The target is a bacterial nucleotidyl transferase of the AbiEii/AbiGii toxin family.

Target sequence: MTMLDGQSGVHASLARLGRRLLYEYADPIALVVCGGSALNVVGIAQRTTRDVDVLALAEETRGGVVLRTGSALPEAVVNAVARVGTDLGLRPDWLNMGPKDLVVIYGIPPGMLERLVRHQYGPSLTVFFIGRFDQVHFKVLAAADPHAQPHHMEDLNLRIKPSADELRAAVTWLLDRKTSPQFRARLKHVVNELGYEQAAADIP

Starting antibody Fv, with each chain numbered sequentially: VH: DVHLQESGPGLVKPSQSLSLTCYVTGYAFKSDDPLTWIRQFPGNKLEWMGYILGDGFTSYNPSLKNRISITRDTSKNQFFLKLNSVTAEDTASYYCAASYFEDDEPKEYWGQGTTLTVSS VL: QIVLTQSPAIMSASPGEKVTLTCSASSTIHSLAMYWYQQKPGSSPKLWIYSGSNLASGVPARFSGSGSGTSYSLTISSLEAEDGASYFCHQRYRGPLTFGGGTKLEIK

Here is the predicted structure of the unmutated complex.
């Protein structure tokens, strides 16, 4: 199984996609990307990832970046992704909107749109990568999931290593949105595993 | 040392088909590389006719789509233009071009062009 | 289709002068999709400026490309005799791909 390796692998695959979209007359598109590929691009991680995780479509306006929550990838984009995937030995859906429900359910951390890392891949493709501060929010959420995969905690503990302030921001954001005792218990466990025993004790 | 050379008949009668070959040396076609035909009319106007990508995807100028066919033979490193039902308005110099990226820098090479005259 | 208009069709200038060639588009183009070609008599067009402002290999530093939206230009900061040629803008944003009508730059 071919995987996207580190920062250069993600950029190369997206550059190929940008050129293919241009050659097929696809309408220009902007995407917000999270997960392992975003961590690779912003220099926090250099691990293999299975795909590019699109959180939402976006639009650049005079007032900044606006999310197009709930919009699907256009068919032309889906087709170009599949063709690039075949050529590179990746899955047909190596770029996908798997995490789009996170934005619908939880919204976004305050100020995230102003902290995005913009990359242009020719005239047809713009990608906004979620930076470190906001990734902590989503990674803590993922690590607190009842069926959490181990790589979420590994990213937090070994690669990101959130500061106390970053973790407090993520915890505050999540507690405003999820209030169940079961979630709070899992969140306490995540915070404690990161070595912040007092912060974990402070979660009600 | 990339070199492109067009080859074709020079003179074609109205209503017949034009066939051109582009011979390419010093460069092997890759799946996303556009292989393009462009023509230049008397008076110097340039017209993009269409291209074929290395994997066979084609894109044609809509004004020509019912008459144009672009194909390639990767084993011979050649690509071809066929234009059906020609008229005097198709009289032009015809160029082939190949484009590819080397370390995110585009490289583009054109042939010297071949003049086609459509005359009875 | 996107129509590219270059005016004037012929321009004259002397060595040492700053020259600006313009290209106007009928609708908005992403600046990275604007290209420029130089063509001398008897030769094929040559890629001169790509992706808006990048000089092709071997193009002298006195050339530059700029613009956004519907208004684009190629500038020669100090004209040299060898710069006499026709210059074409070309968009690779929306199909069909199109060229401007060209500006022939004549050296006085």
């Amino acid at each position: 199984m071919t995987m996207l390796d580190g920062q250069s692998g993600v950029h190369a695959s997206l550059a190929r996609l940008g050129r293919r979209l241009l050659y097929e007359y696809a309408d220009p598109i902007a995407l917000v990307v999270c997960g392992g590929s975003a961590l690779n691009v912003v220099g926090i991680a250099q691990r293999t990832t299975r795909d590019v995780d699109v959180l939402a479509l976006a639009e650049e306006t005079r007032g900044g970046v606006v999310l197009r929550t709930g919009s699907a990838l256009p068919e032309a984009v889906v087709n170009a992704v599949a063709r690039v995937g075949t050529d590179l030995g990746l899955r047909p859906d190596w770029l996908n909107m798997g995490p789009k429900d996170l934005v619908v359910i939880y919204g976004i951390p305050p100020g995230m749109l102003e902290r995005l890392v913009r990359h242009q891949y020719g005239p047809s493709l713009t990608v906004f990568f979620i930076g470190r501060f906001d990734q902590v929010h989503f990674k803590v959420l993922a690590a607190a999931d009842p069926h959490a995969q181990p790589h979420h905690m590994e990213d937090l503990n070994l690669r990101i290593k959130p500061s106390a302030d970053e973790l407090r921001a993520a915890v505050t954001w999540l507690l405003d949105r999820k209030t169940s005792p079961q979630f709070r218990a899992r969140l306490k466990h995540v915070v404690n595993e990161l070595g912040y025993e007092q912060a974990a004790a402070d979660i009600p | 040392d990339v070199h492109l050379q067009e080859s074709g008949p020079g003179l074609v009668k109205p209503s017949q088909s034009l066939s051109l070959t582009c011979y390419v040396t010093g460069y092997a076609f890759k799946s996303d590389d556009p292989l393009t035909w462009i023509r230049q009319f008397p008076g110097n106007k340039l017209e993009w006719m269409g291209y074929i990508l290395g994997d066979g995807f084609t894109s044609y100028n809509p004004s020509l789509k019912n008459r144009i066919s672009i194909t390639r033979d990767t084993s011979k490193n050649q690509f071809f233009l066929k234009l059906n039902s020609v008229t005097a308005e198709d009289t032009a110099s015809y160029y082939c071009a190949a484009s590819y990226f080397e370390d995110d820098e585009p490289k583009e090479y054109w042939g010297q062009g071949t003049t086609l005259t459509v005359s009875s | 289709q996107i129509v590219l208009t270059q005016s004037p069709a012929i321009m004259s200038a002397s060595p040492g002068e700053k020259v600006t060639l313009t290209c106007s588009a009928s609708s908005t183009i992403h600046s990275l999709a604007m290209y420029w070609y130089q063509q001398k008599p008897g030769s094929s067009p040559k890629l001169w400026i790509y992706s808006g402002s990048n000089l092709a290999s071997g193009v002298p530093a006195r050339f530059s490309g700029s613009g956004s939206g519907t208004s684009y230009s190629l500038t020669i900061s100090s004209l040299e005799a060898e710069d006499g040629a026709s210059y074409f803008c070309h968009q690779r944003y929306r199909g069909p791909l199109t060229f401007g009508g060209g500006t022939k730059l004549e050296i006085k």

All structures and binding outcomes here are computed predictions, not measurements.

## Variant 1: position 95

With light-chain G95I, predicted binding is likely better than that of the parent, the starting design. Gly95 in CDR-L3 only grazes target Tyr25, whereas isoleucine packs against it, probably burying ring surface that glycine leaves exposed. This variant becomes the parent.

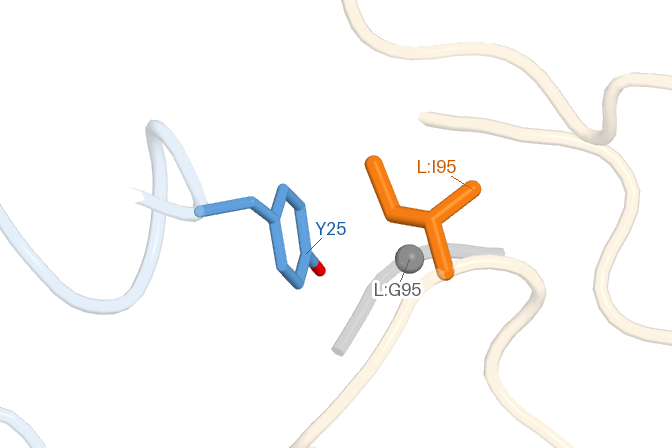
Light-chain G95I beside target Tyr25, with the old residue in gray, the new side chain in orange and the target in blue. Throughout, dashed lines are the polar contacts of just the one model drawn; the description keeps to bonds found in a majority of the models.

## Variant 2: positions 34, 101 and 30

For heavy-chain P34L+F101Y with light-chain H30D, the prediction is sharply reduced binding. In the parent, heavy-chain Pro34 and Phe101 rest on target Tyr23 and Arg19, and light-chain His30 meets target Pro123. The variant has no reliable bound structure, so the loss cannot be traced to any one contact. The parent stays.

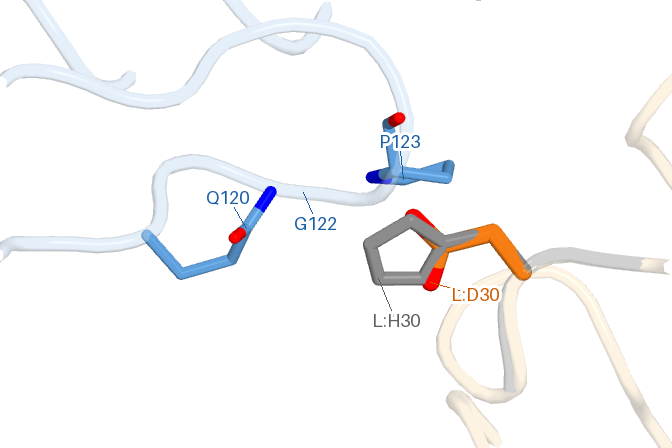
Light-chain H30D laid onto the parent's pose, near target Gln120, Gly122 and Pro123.

## Variant 3: positions 101, 92 and 93

Computationally, heavy-chain F101Y with light-chain R92V+Y93W binds far more favorably than the parent. Heavy-chain Tyr101 keeps the packing on target Arg19. In CDR-L3, Tyr93 contacts target Pro28, while the larger Trp93 spans both Pro28 and Pro123. Light-chain Arg92 brushes target Leu22, and Val92 brushes Leu22 and Tyr25.

An indole suits proline rings, and removing a charge near nonpolar residues may also help, but no mutation is tested alone. All three carry forward.

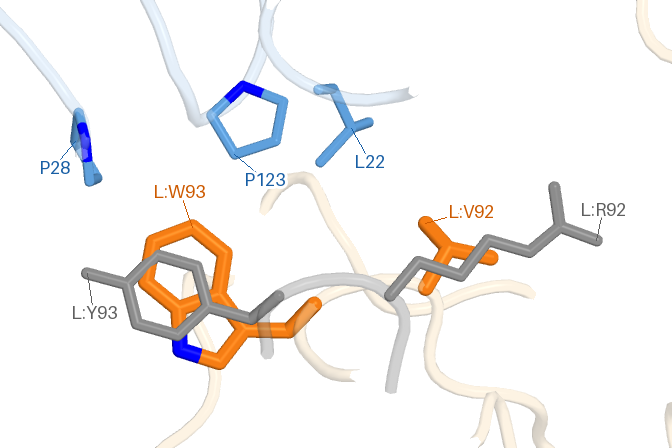
Light-chain R92V+Y93W with target Leu22, Pro28 and Pro123.

## Variant 4: position 57

The modelled interface with heavy-chain F57E is likely far worse than the parent's. Phe57 in CDR-H2 lies against target Glu24, and the variant cannot be placed with confidence. Glutamate plausibly costs twice, removing a broad packing surface and bringing a negative charge up to an acidic residue. Phe57 is kept.

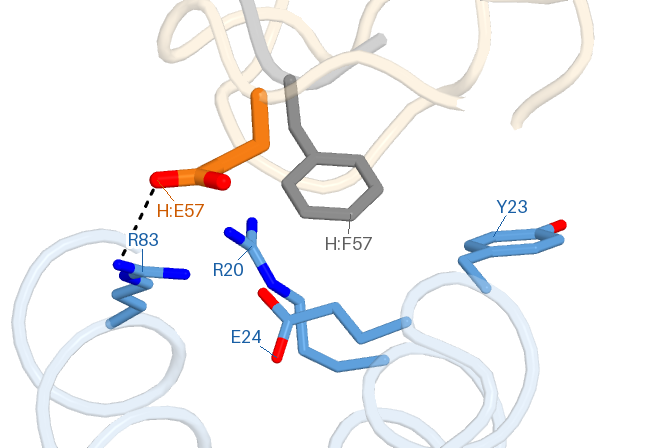
Heavy-chain F57E among target Arg20, Tyr23, Glu24 and Arg83.

## Variant 5: positions 51 and 32

Heavy-chain Y51M with light-chain L32Q is predicted to reduce binding greatly. Heavy-chain Tyr51 packs against target Tyr23 and hydrogen-bonds to its backbone, while light-chain Leu32 covers target Gln120, Gly122 and Pro123. Methionine lacks the hydroxyl for that bond, and glutamine makes a nonpolar contact polar. With no dependable pose, either could be responsible, and neither is kept.

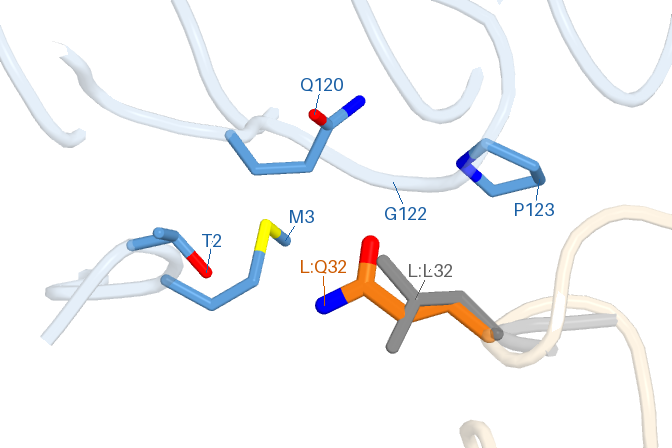
Light-chain L32Q with target Gln120, Gly122 and Pro123, along with Thr2 and Met3.

## Variant 6: positions 34 and 107

In the computation, heavy-chain P34A+K107F binds less favorably than the parent. Ala34 still contacts target Tyr23, and position 107 in CDR-H3 makes no lasting target contact as either lysine or phenylalanine. The contacts do not explain the decline, though losing proline's rigidity in CDR-H1 is one possibility. The parent is unchanged.

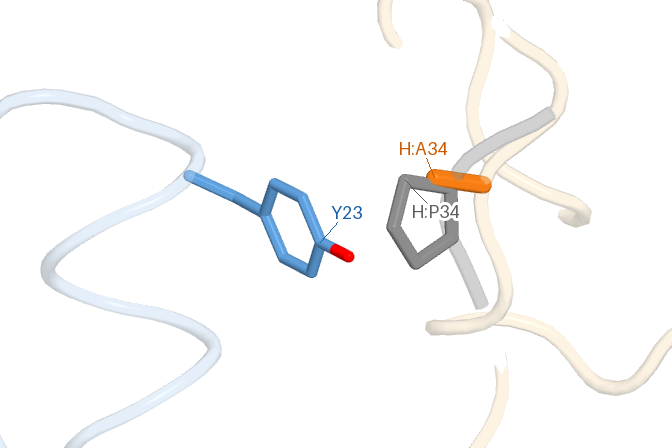
Heavy-chain P34A next to target Tyr23.

## Variant 7: position 101

Predicted binding for heavy-chain Y101S is likely worse than the parent's. Serine still packs against target Arg19 and adds a hydrogen bond to it, and heavy-chain Ser31 gains a backbone hydrogen bond with target Arg20. These bonds apparently do not make up for a broad aromatic ring against the arginine. Tyr101 stays.

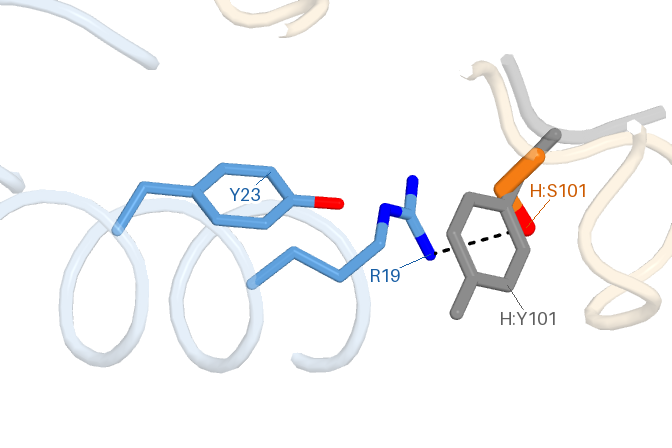
Heavy-chain Y101S with target Arg19 and Tyr23.

## Variant 8: positions 28 and 58

For heavy-chain A28S+T58I, the prediction is essentially no change in binding. Neither position holds a contact with the target before or after mutation, which probably explains why both tolerate a change in polarity. The pair is not adopted.

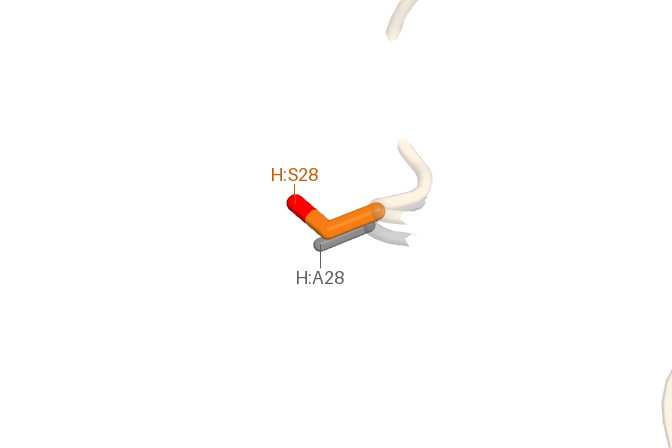
Heavy-chain A28S, with no target residue near enough to draw.

## Variant 9: positions 34 and 30

Computationally, heavy-chain P34V with light-chain H30L binds much less favorably than the parent. Val34 meets target Tyr23 and Leu30 meets target Pro123, just as the original residues do, so the contacts leave this large loss unexplained. One or both sites may need a particular shape more than a hydrophobic side chain. Both mutations are dropped.

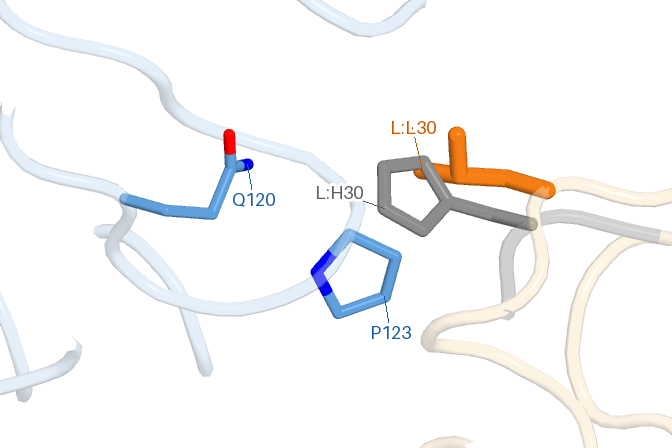
Light-chain H30L beside target Gln120 and Pro123.

## Variant 10: positions 51, 53 and 92

With heavy-chain Y51L+L53T and light-chain V92L, the predicted interface is likely far worse than the parent's. Heavy-chain Tyr51 and Leu53 both press on target Tyr23 in the parent, and light-chain Val92 lightly touches target Leu22 and Tyr25. No trustworthy pose emerges for the variant. Losing the Tyr51 hydrogen bond and thinning the packing around Tyr23 is a plausible cause. The parent stands.

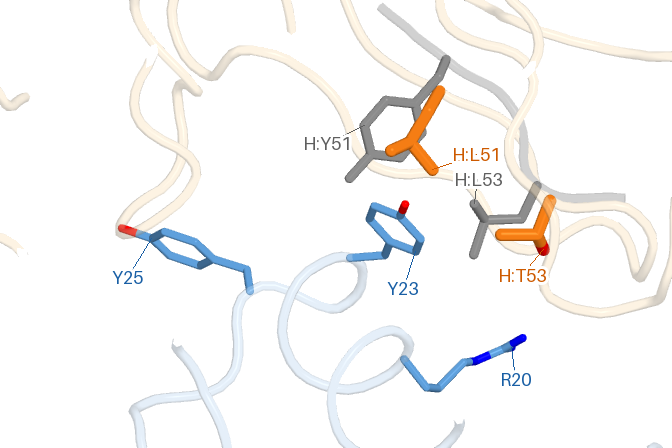
Heavy-chain Y51L+L53T with target Arg20, Tyr23 and Tyr25.

## Variant 11: position 101

Heavy-chain Y101E is predicted to reduce binding. Glutamate lies against target Arg19, as tyrosine does, but forms no salt bridge despite the opposite charge. A new hydrogen bond from heavy-chain Tyr51 to target Tyr25 does not offset the loss. Together with Y101S, this suggests that ring packing matters more here than polar pairing. Tyr101 is retained.

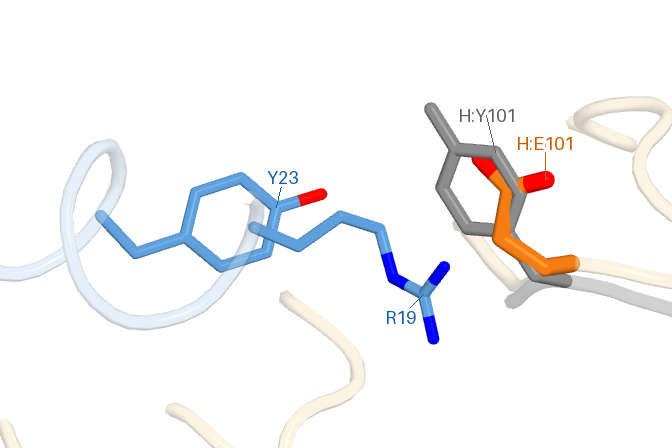
Heavy-chain Y101E near target Arg19 and Tyr23.

## Variant 12: position 92

As modelled, light-chain V92M binds comparably to the parent. Valine skims target Leu22 and Tyr25, and methionine adds only a glancing contact with Tyr23. Heavy-chain Tyr51 gains packing and a hydrogen bond with target Tyr25, without evident benefit. Position 92 seems to accommodate either nonpolar side chain, and valine stays.

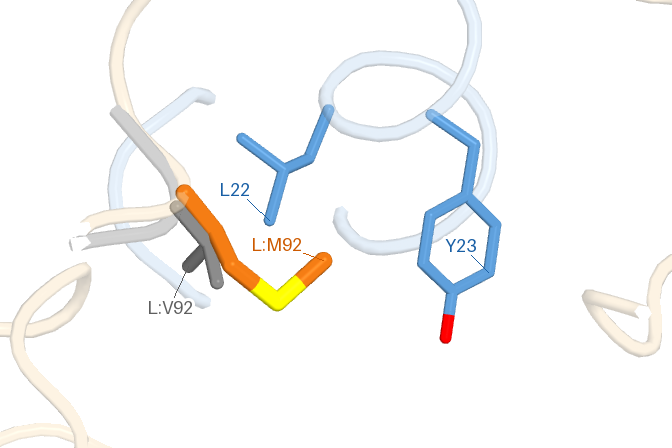
Light-chain V92M with target Leu22 and Tyr23.

## Variant 13: positions 53, 30 and 32

Predicted binding for heavy-chain L53V with light-chain H30Y+L32V is likely far worse than the parent's. Heavy-chain Leu53 normally contacts target Tyr23, while light-chain His30 and Leu32 share target Pro123, with Leu32 also reaching Gln120 and Gly122. The shorter valines may fall short of these partners, or tyrosine may crowd the site, but the variant's placement is too uncertain to tell. None is carried forward.

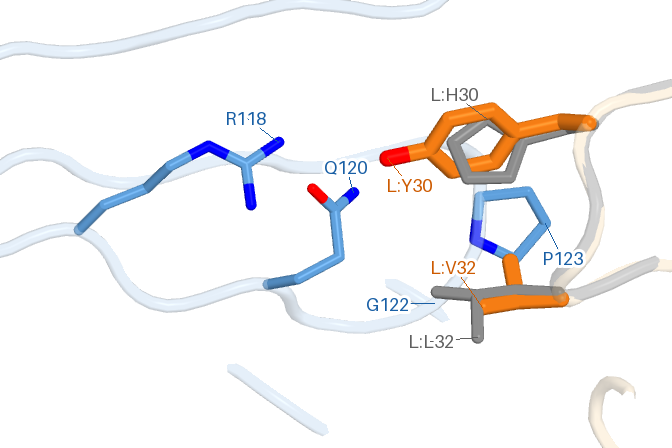
Light-chain H30Y+L32V laid onto the parent's pose, with target Arg118, Gln120, Gly122 and Pro123.

## Variant 14: positions 51, 53 and 92

For heavy-chain Y51F+L53K with light-chain V92L, the prediction is a large reduction in binding. Phenylalanine keeps the ring of Tyr51 but cannot bond to the backbone of target Tyr23. Lysine replaces the leucine on Tyr23 with a positive charge near target Arg20, and V92L alters a marginal contact with target Leu22 and Tyr25. Without a credible pose, any of these may contribute. The parent remains.

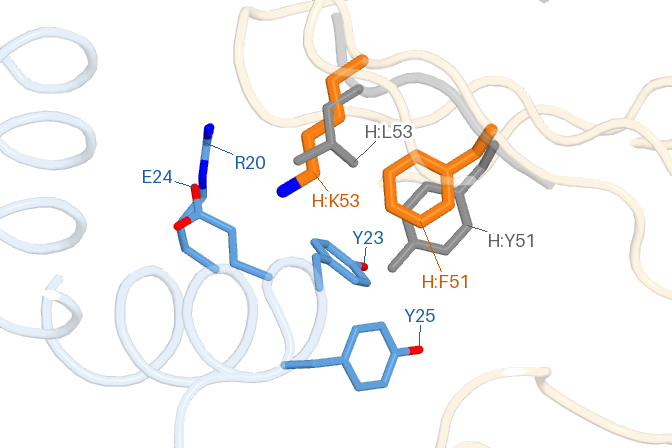
Heavy-chain Y51F+L53K laid onto the parent's pose, with target Arg20, Tyr23, Glu24 and Tyr25.

## Variant 15: positions 58 and 59

Computationally, heavy-chain T58I+S59K binds more favorably than the parent. Ser59 scarcely reaches target Tyr25, whereas Lys59 packs along both Glu24 and Tyr25. Its long side chain probably supplies the reach, and its charge may suit Glu24, although no salt bridge appears. Position 58 has no stable target contact in either form, so lysine is the likelier contributor, but it is not tested alone. Both mutations enter the parent.

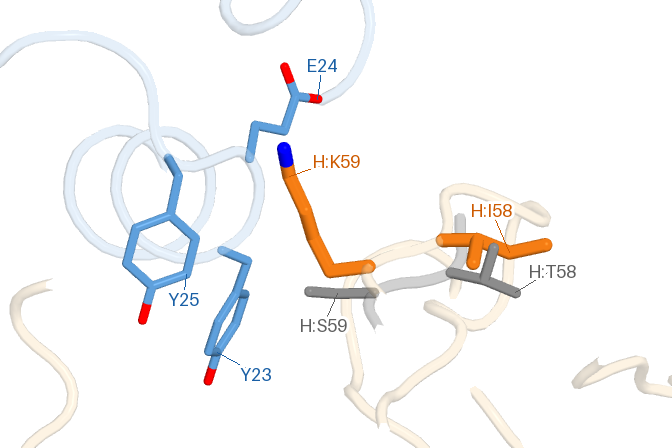
Heavy-chain T58I+S59K with target Tyr23, Glu24 and Tyr25.

## Variant 16: positions 32, 51 and 57

The modelled interface with heavy-chain D32T+Y51E+F57Y is likely far worse than the parent's. Asp32 packs and forms a salt bridge with target Arg16, though it also lies near the like-charged Asp87. Heavy-chain Tyr51 holds target Tyr23, and Phe57 leans on target Glu24. The variant yields no convincing pose. Any relief of repulsion may be outweighed by losing the salt bridge and the Tyr51 ring. The parent is kept.

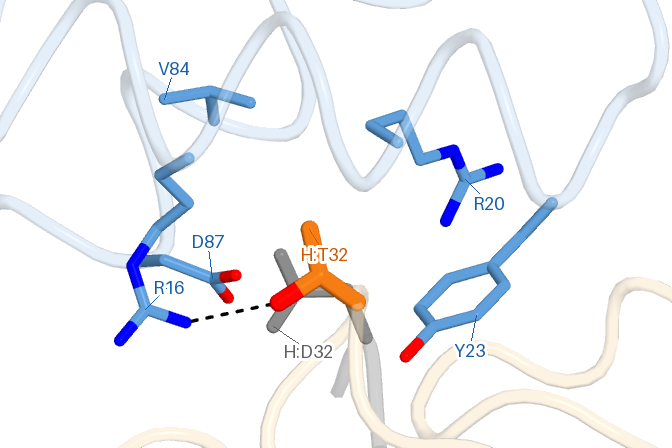
Heavy-chain D32T among target Arg16, Arg20, Tyr23, Val84 and Asp87.

## Variant 17: position 104

Heavy-chain D104G is predicted to leave binding about the same. Asp104 in CDR-H3 forms a salt bridge with target Arg19, while glycine makes no persistent contact. The bridge apparently adds little, perhaps because water competes for both charges. Asp104 stays.

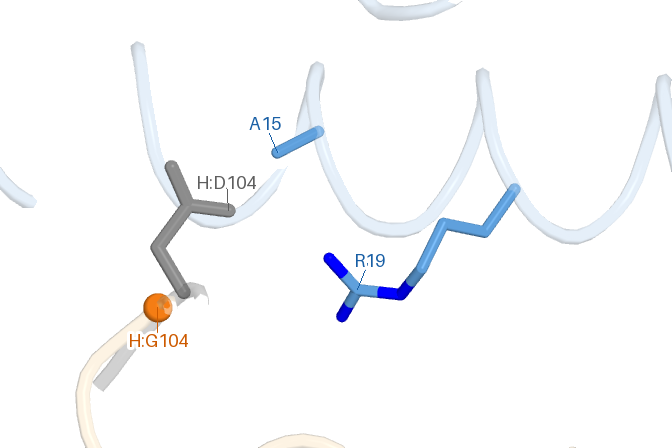
Heavy-chain D104G with target Ala15 and Arg19.

## The resulting design

Variant 15 is the best overall, carrying heavy-chain T58I+S59K+F101Y and light-chain R92V+Y93W+G95I. It is predicted to bind far better than the starting design, and its interface is modelled with confidence.

Final sequence: VH: DVHLQESGPGLVKPSQSLSLTCYVTGYAFKSDDPLTWIRQFPGNKLEWMGYILGDGFIKYNPSLKNRISITRDTSKNQFFLKLNSVTAEDTASYYCAASYYEDDEPKEYWGQGTTLTVSS VL: QIVLTQSPAIMSASPGEKVTLTCSASSTIHSLAMYWYQQKPGSSPKLWIYSGSNLASGVPARFSGSGSGTSYSLTISSLEAEDGASYFCHQVWRIPLTFGGGTKLEIK

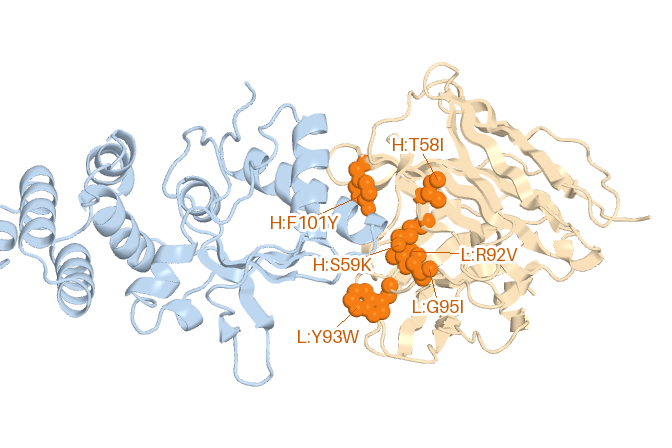
The whole final complex, with the target in pale blue, the binder in pale orange and side chains that differ from the start as orange spheres.

## What the predictions favor

The predictions favor close packing around target Tyr23, Glu24 and Tyr25. On the heavy chain, that means proline at 34, tyrosine at 51 for its ring and hydrogen bond, leucine at 53, an aromatic at 57 and a long side chain such as lysine at 59. Light-chain Ile95 and Leu97 add nonpolar cover for target Tyr25, which also shares a backbone hydrogen bond with light-chain Val92 in the final design.

At target Pro28 and Pro123, the favored partner is a large aromatic, light-chain Trp93, with light-chain His30 and Leu32 preserved around Pro123. The target's helical arginines are met by heavy-chain residues: acidic Asp32 and Asp55 for Arg16 and Arg20, and an aromatic at 101 for Arg19. Heavy-chain positions 28, 58 and 104 appear tolerant.

The clearest things to avoid are an acid at heavy-chain 57 and a small polar or acidic residue at heavy-chain 101. Every variant altering heavy-chain 32, 34, 51 or 53, or light-chain 30 or 32, is also predicted to bind worse, although each combines several mutations and none isolates a cause. Overall, the predictions reward added side-chain packing more consistently than extra hydrogen bonds.